The target is a bacterial antitoxin of the HicB family, from a type II toxin-antitoxin system; the sequence used here may be just one domain of it.

Target sequence: MKESARYIKIVEWSDEDESFVGQCPGIIGPCCHGPDEAQVYAELCNIVDEWIEHMKQEGKPLPPPTAGRNVAEKIT

The site combines one face of a helix with neighboring strands and loops. The binder is a nanobody, numbered sequentially along its chain rather than by an antibody scheme.

Starting nanobody: EVQLQESGGGLVQAGGSLRLSCAASGSISSISSMGWYRQAPGKQREVVAVIYGGDYTNYVDSVKGRFTISRDNAKNTVYLQMNSLKPEDTAVYYCNVRYSGDSSNQEWGKGTLVTVSS

Folding the sequences together gives this model.
């Protein structure tokens, strides 16, 4: 299992960008967009993997995990 | 397709400053983000800073407070202001563009060497 799976990834429509925008709280803010929601999510996964690999190469502890099956209850 | 032209690399003493520039031309309306990566001898290429749109910036911790990424959308140019340079910042710095779209398409510059002497 990739460590990136432990971080919530958000892909949402942006009226300003007229696009789906991807971000990963704790790892990287808005960083990619595109017209296809699922493909933006795939690109976001790749970007998050890259940033996590850099954090590990710097010898830093990763941020606390943010993913979990009850996350929807926490954001209402 | 987008073409990238880097400039601004060179030799500098520790504590000094450099400003890197990367001008983008071609199909520039398809760009979603721009950034800088670096590769030191014997190491993998790693992200340094990225900018999404004109104002969402992300930095690796080793450069926070010292490096500033910015973008001039009118000139389609991304900058990396590097202050308080350290010998460990020595690397080839690459400009990067990510396209708006549904693929992992990226473009890379040819790189510009930054050498920081102690």
């Amino acid at each position: 299992m990739k460590e990136s799976a432990r971080y919530i990834k958000i892909v949402e429509w942006s009226d300003e960008d007229e696009s789906f925008v991807g971000q990963c709280p704790g790892i990287i803010g808005p960083c990619c967009h595109g017209p296809d929601e699922a493909q933006v999510y795939a690109e976001l996964c790749n970007i998050v993997d890259e940033w996590i690999e850099h954090m590990k190469q710097e010898g830093k502890p990763l941020p606390p995990p943010t993913a979990g099956r009850n996350v929807a209850e926490k954001i209402t | 397709e987008v073409q990238l032209q880097e400039s601004g690399g060179g030799l500098v003493q520790a504590g000094g400053s450099l400003r890197l520039s990367c001008a983008a031309s071609g199909s520039i309306s398809s760009i979603s983000s721009m950034g800088w990566y670096r590769q030191a001898p014997g190491k993998q290429r790693e992200v340094v800073a990225v900018i999404y749109g004109g104002d969402y910036t992300n930095y690796v911790d080793s450069v926070k407070g010292r490096f500033t990424i910015s973008r001039d959308n009118a000139k389609n140019t991304v900058y990396l202001q590097m202050n308080s340079l350290k010998p460990e910042d020595t690397a080839v710095y690459y400009c990067n563009v990510r396209y708006s779209g549904d693929s992992s398409n990226q473009e890379w510059g040819k790189g510009t060497l930054v050498t920081v002497s102690s």

All structures and binding outcomes here are computed, and none has been measured. Each mutant is built on and compared with the template, the best design so far. At the outset, the nanobody's CDR2 lies against target Ile28 to Cys31 and Trp51, its framework reaches along the helix, and Arg98 of CDR3 forms a salt bridge with target Glu50.

The first mutation is Tyr56 to Gly in CDR2, where the tyrosine packs against target Pro30. Grafting it onto the template is predicted to loosen the grip. Glycine hardly reaches Pro30. Aromatic rings stack well on proline, and losing that surface probably explains the cost.

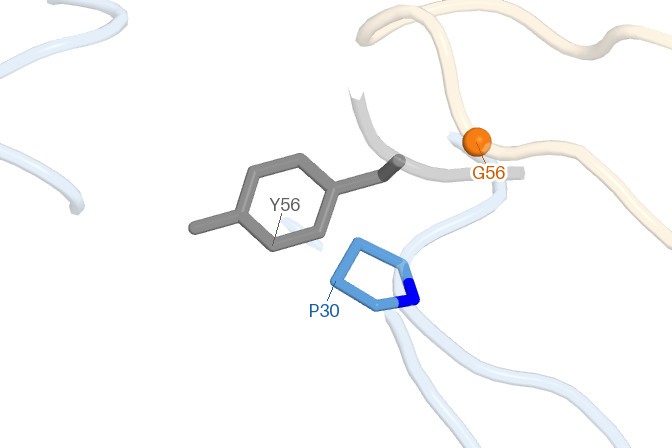
Tyr56 to Gly beside target Pro30, with the old side chain in gray, the new in orange and target residues in blue. In every panel, a dashed line is a polar contact in that particular model; a bond that most other predictions lack is treated as absent in the text.

The next mutant combines Tyr52 to Gln, Tyr56 to Arg and Asn58 to Leu, all in CDR2. Tyr52 rests on target Cys31 and Tyr56 on Pro30, while Asn58 packs against Ile28 and Trp51 and hydrogen-bonds to the Gly29 backbone. Predicted affinity falls sharply. The model cannot place this mutant reliably. Losing two rings and a hydrogen-bonding group together may be too much, though the blame cannot be divided.

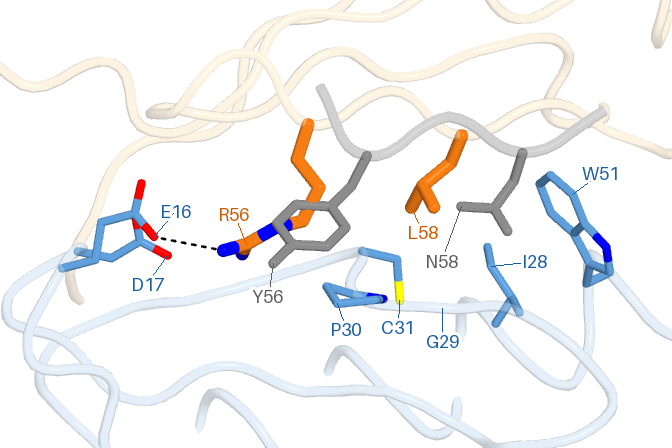
Tyr56 to Arg and Asn58 to Leu near target Ile28, Gly29, Pro30 and Trp51.

Another mutant carries Tyr56 to Asp, Asn58 to Asp and Ser104 to Asp. The first two positions touch the target's Pro30 loop; Ser104, in CDR3, has no steady partner. Together they are expected to make the nanobody bind much worse. No trustworthy pose emerges. Burying carboxylates against nonpolar side chains is a plausible cause.

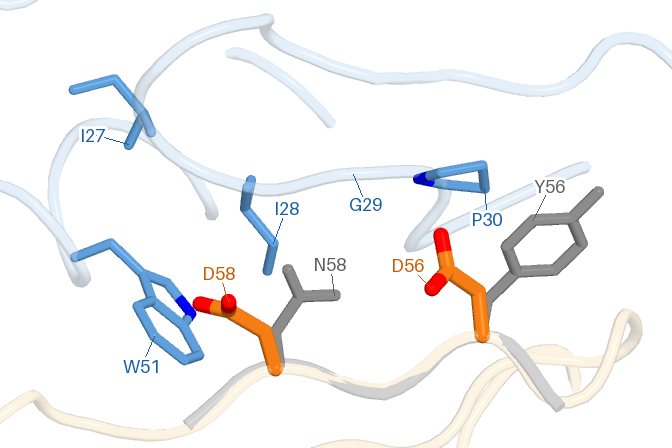
Asn58 to Asp and Tyr56 to Asp, laid onto the earlier pose near target Ile28, Gly29, Pro30 and Trp51.

Asn58 to Tyr replaces the amide beside target Ile28, Gly29 and Trp51, and comes paired with Ser104 to Asp at the free CDR3 position. Swap these in and the modelled binding is much like the template's. Tyr58 packs on the same residues and hydrogen-bonds to the backbone of Gly29 and Pro30, apparently covering both of asparagine's jobs. Asp104 finds no partner, while binder Ser32 gains a hydrogen bond to target Glu43.

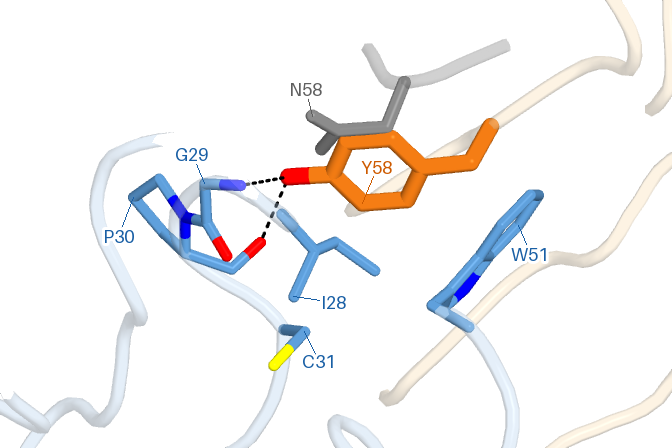
Asn58 to Tyr among target Ile28, Gly29, Pro30 and Trp51.

Asp102 to Asn removes a charge from a CDR3 residue with no stable target contact. The predicted grip is essentially unchanged. The asparagine also stays clear of the target, so this charge seems to matter little.

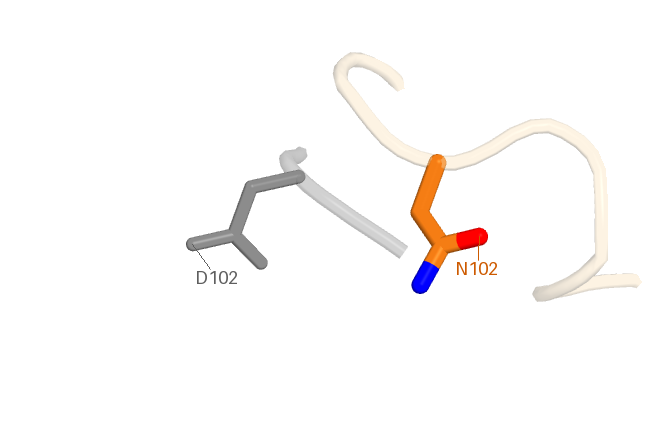
Asp102 to Asn, with no target residue close enough to draw.

Asn58 to Asp now comes alone, altering the residue that touches target Ile28 and Trp51 and bonds to the Gly29 backbone. Affinity is predicted to decrease. The pose becomes uncertain. Aspartate has nearly the same shape, but it is charged and cannot donate a side-chain hydrogen bond, which likely suits this spot poorly.

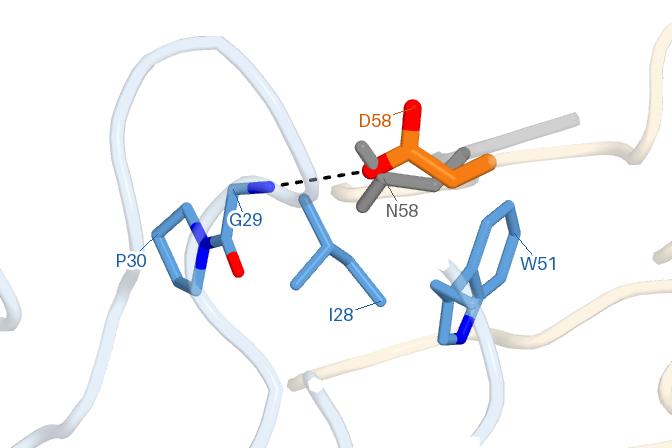
Asn58 to Asp near target Ile28, Gly29, Pro30 and Trp51.

Tyr99 to Arg and Gly101 to Ala change two CDR3 residues that lack steady contacts. By computation, the nanobody binds about as before. Ala101 now packs on Asn46 and Ile47 of the target helix, while Arg99 stays unengaged. A new contact does not guarantee a gain.

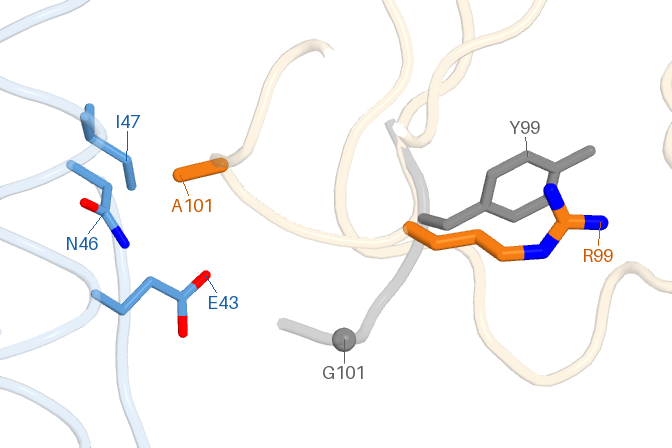
Gly101 to Ala and Tyr99 to Arg, with target Glu43, Asn46 and Ile47.

Tyr56 to Ile and Asn58 to Gln replace the ring on target Pro30 and lengthen the amide beside Gly29. With both swapped in, the nanobody is a weaker binder in the model. Its placement is unreliable, but a branched side chain may imitate a flat ring poorly, and a longer amide may miss its partner.

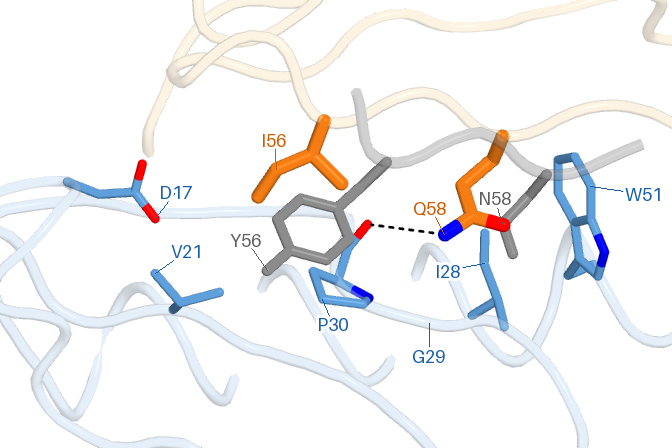
Asn58 to Gln and Tyr56 to Ile near target Ile28, Gly29, Pro30 and Trp51.

Gly54 to Leu adds a side chain at a CDR2 position with no lasting target contact. Grafting it on improves the predicted grip, and this mutant becomes the template. Leu54 packs against target Asp17 and His33, probably extending the buried surface at the edge of the site. In this model, binder Tyr56 also reaches further, touching Asp17, Val21, Pro30, Cys31 and His33 and hydrogen-bonding to Asp17.

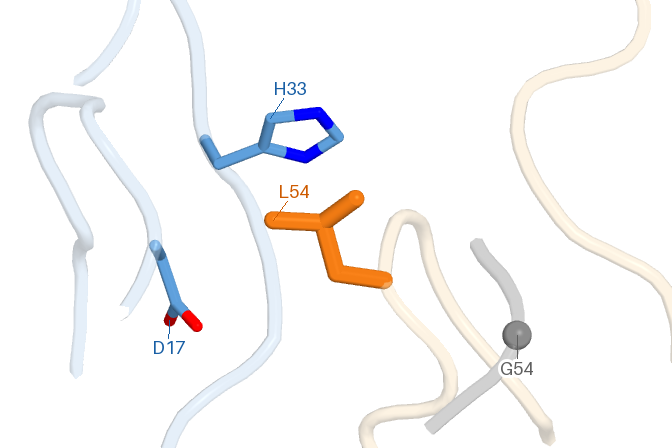
Gly54 to Leu beside target Asp17 and His33.

Leu54 to Ser and Tyr56 to Arg replace both of those residues, which share target Asp17 and His33. Expected affinity drops steeply. No dependable pose is found. Arginine could in principle pair with Asp17, but any such benefit seems outweighed by the packing the two mutations remove.

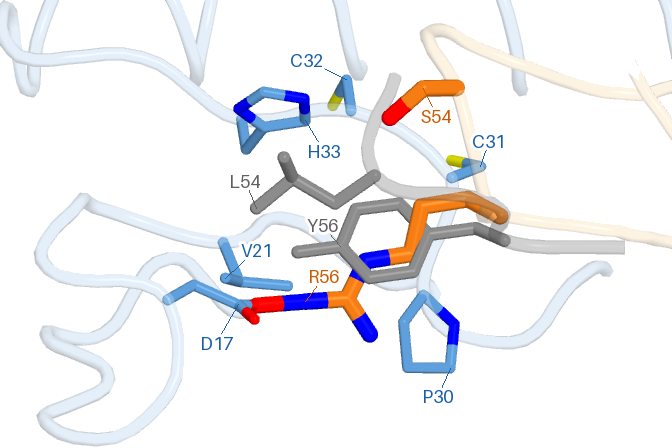
Tyr56 to Arg and Leu54 to Ser near target Asp17, Val21, Pro30 and His33.

Three CDR2 mutations come together in Gly53 to Lys, Tyr56 to Leu and Tyr59 to Leu. Gly53 grazes target His33, Tyr59 grazes Trp51, and Tyr56 spans the patch from Asp17 to Pro30. The set is predicted to make binding worse. Leu56 packs on Pro30, Cys31 and Cys32 but cannot hydrogen-bond to Asp17. Lys53 still only brushes His33, Leu59 has no steady contact, and binder Gln44 loses its hydrogen bond to target Gln57. Losing Tyr56 is a likely contributor, though it is not isolated.

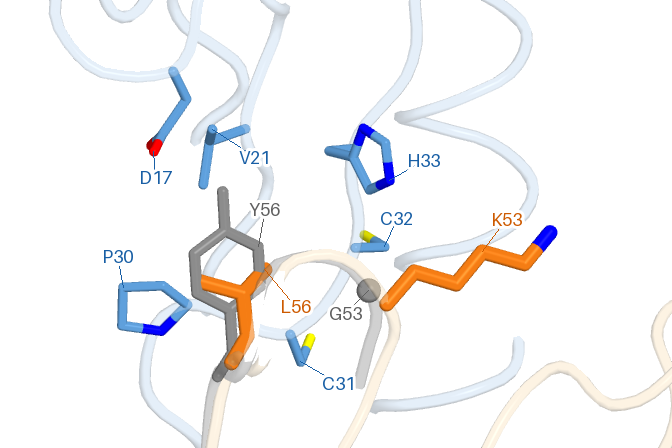
Tyr56 to Leu and Gly53 to Lys near target Asp17, Pro30, Cys31, Cys32 and His33.

Gly101 to Ala and Ser104 to Asp are now paired, at CDR3 positions without firm contacts. Swap them in and the nanobody is a far stronger binder by prediction, making this the new template. Ala101 packs on target Glu43 and Asn46 and hydrogen-bonds to Glu43 through its backbone; Asp104 remains unengaged. Binder Val50 regains packing on Trp51, while Tyr56 leaves His33 and Asn58 loses its bonds to the target backbone. Alanine may steady the loop against the helix, but each mutation appeared earlier in a neutral pair, so neither can take the credit alone.

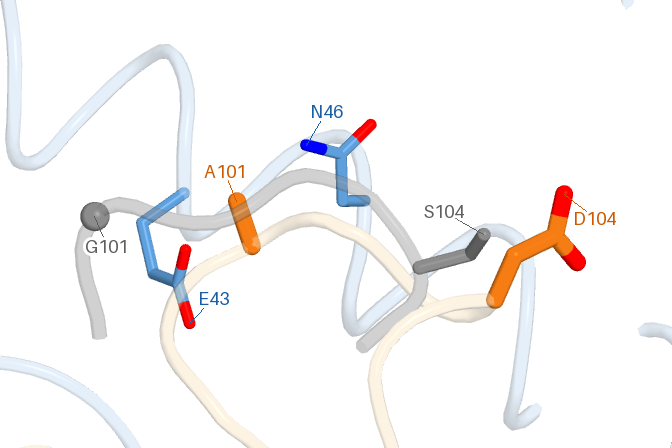
Gly101 to Ala and Ser104 to Asp, with target Glu43 and Asn46.

Tyr52 to Val shortens a CDR2 residue that by now packs on target Ile28, Cys31 and Ile47 and hydrogen-bonds to Trp51. This graft greatly loosens the computed grip. The pose shifts, putting Val52 against Cys31, Cys32 and His33. Binder Leu54 loses its packing and Arg45 its backbone bond to target Gln57, and new hydrogen bonds from binder Ser32 and Tyr37 do not compensate. Tyr52 appears to anchor the whole arrangement.

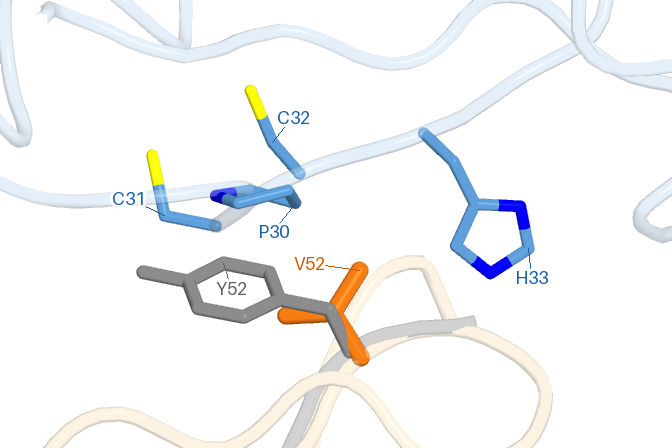
Tyr52 to Val near target Pro30, Cys31, Cys32 and His33.

Tyr59 to Phe removes the hydroxyl from a residue that only skims target Trp51. Affinity is expected to decrease. Phenylalanine makes the same faint contact, so the interface offers no explanation.

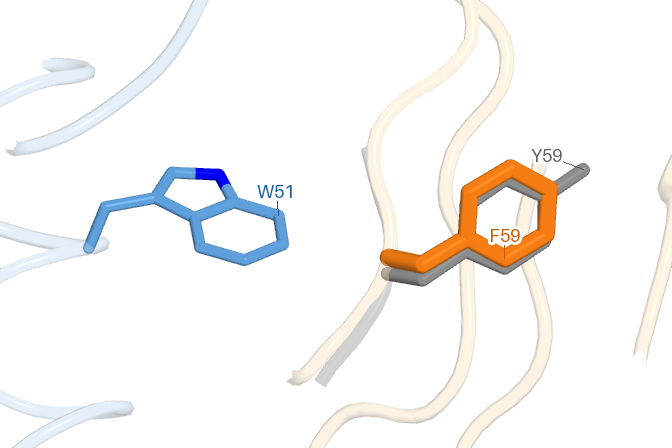
Tyr59 to Phe beside target Trp51.

Ile31 to Phe, Asp55 to Gly and Ser103 to Lys alter one residue in each CDR, none in steady contact with the target. They make the nanobody bind better in the model, and all three enter the template. Phe31 and Gly55 stay unengaged, and Lys103 just reaches target Glu50. Binder Leu54 adds packing on Val21, while Tyr56 trades Asp17, Val21 and Cys31 for Ile28 and a hydrogen bond to the Gly29 backbone. A reseated CDR2 or a better charge match with this acidic site could be responsible.

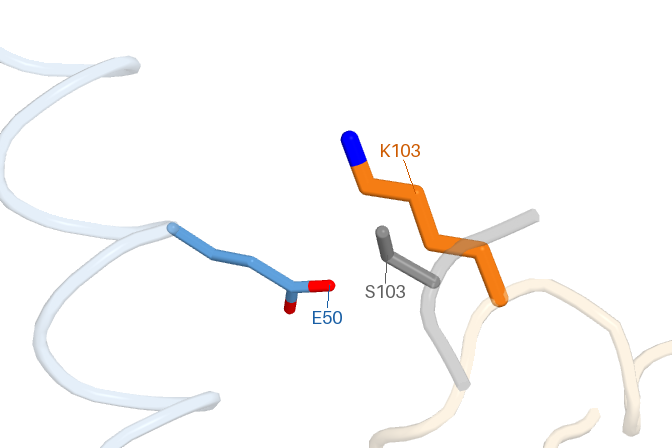
Ser103 to Lys near target Glu50.

Leu54 to Pro replaces the side chain lying on target Asp17, Val21 and His33. The result is a much weaker predicted binder. Pro54 packs on Cys31, Cys32 and His33 instead. It probably lacks leucine's reach, and its rigid backbone may distort the CDR2 turn.

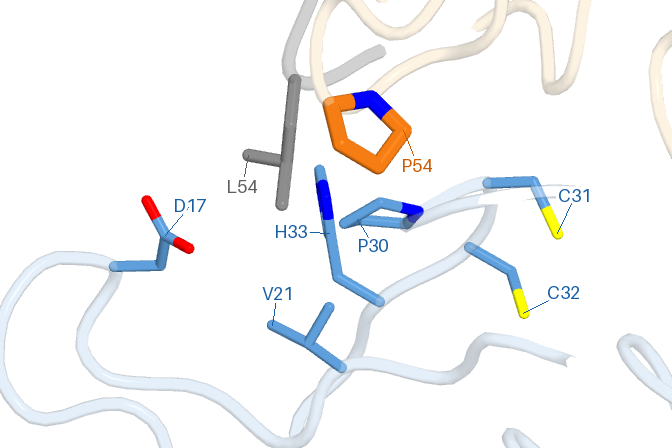
Leu54 to Pro among target Asp17, Val21, Cys31, Cys32 and His33.

Ser32 to Thr in CDR1 and Ser100 to Asp in CDR3 change residues that graze target Glu43. They come with Tyr52 to Phe, at the ring that touches Ile28, Cys31 and Ile47 and bonds to Trp51. Grafted together, they loosen the predicted grip severely. Phe52 keeps Ile28 and Cys31 but loses Ile47 and the hydrogen bond. Thr32 has no steady contact, and Asp100 sits near the like-charged Glu43. Binder Tyr56 and Asn58 leave Ile28, Ser62 loses its bond to target Glu58, and target Lys60 gains a salt bridge with binder Asp61 but also a repulsive neighbor in Lys64. The missing hydroxyl and added charge are both suspects.

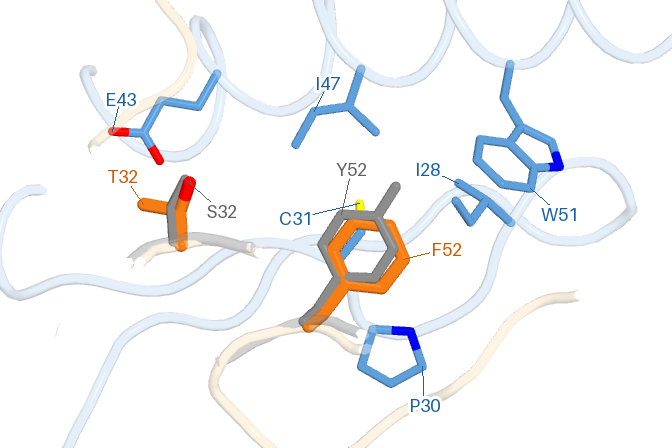
Tyr52 to Phe and Ser32 to Thr, with target Ile28, Cys31, Glu43, Ile47 and Trp51.

The best design overall carries Ile31 to Phe, Gly54 to Leu, Asp55 to Gly, Gly101 to Ala, Ser103 to Lys and Ser104 to Asp. It has a confidently modelled interface and is predicted to bind far better than the starting nanobody.

Final nanobody: EVQLQESGGGLVQAGGSLRLSCAASGSISSFSSMGWYRQAPGKQREVVAVIYGLGYTNYVDSVKGRFTISRDNAKNTVYLQMNSLKPEDTAVYYCNVRYSADKDNQEWGKGTLVTVSS

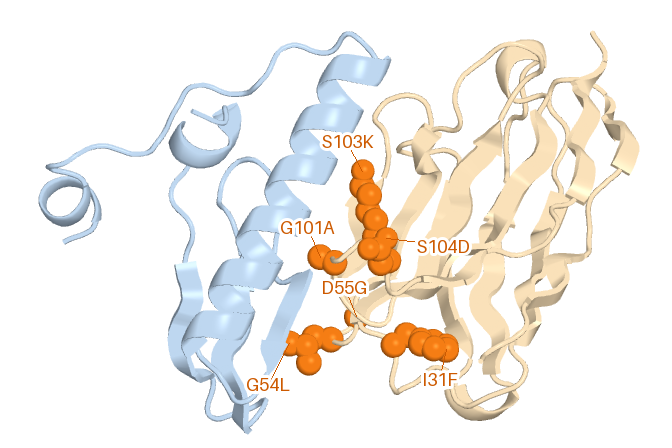
The final complex, with the target in pale blue, the binder in pale orange and the mutated side chains as orange spheres.

For this target, the predictions favor an interface centered on CDR2. Binder position 52 does best with tyrosine, whose ring packs on target Ile28, Cys31 and Ile47 while its hydroxyl reaches Trp51. They favor another tyrosine at 56 against Pro30, leucine at 54 over Asp17, Val21 and His33, and an uncharged hydrogen-bond donor at 58, asparagine or perhaps tyrosine. Around this core, binder Val47 and Val50 cover target Trp51, Arg45 and residues 60 to 62 hold the Gln57 to Lys60 stretch, Arg98 pairs with Glu50, and a small alanine at 101 fits against Glu43.

The predictions argue against aspartate at binder position 58, proline at 54 and phenylalanine at 59, and possibly against an acid at 100, beside target Glu43. Above all, they favor keeping Tyr52 and Tyr56, since every mutant that replaces either has weaker computed binding.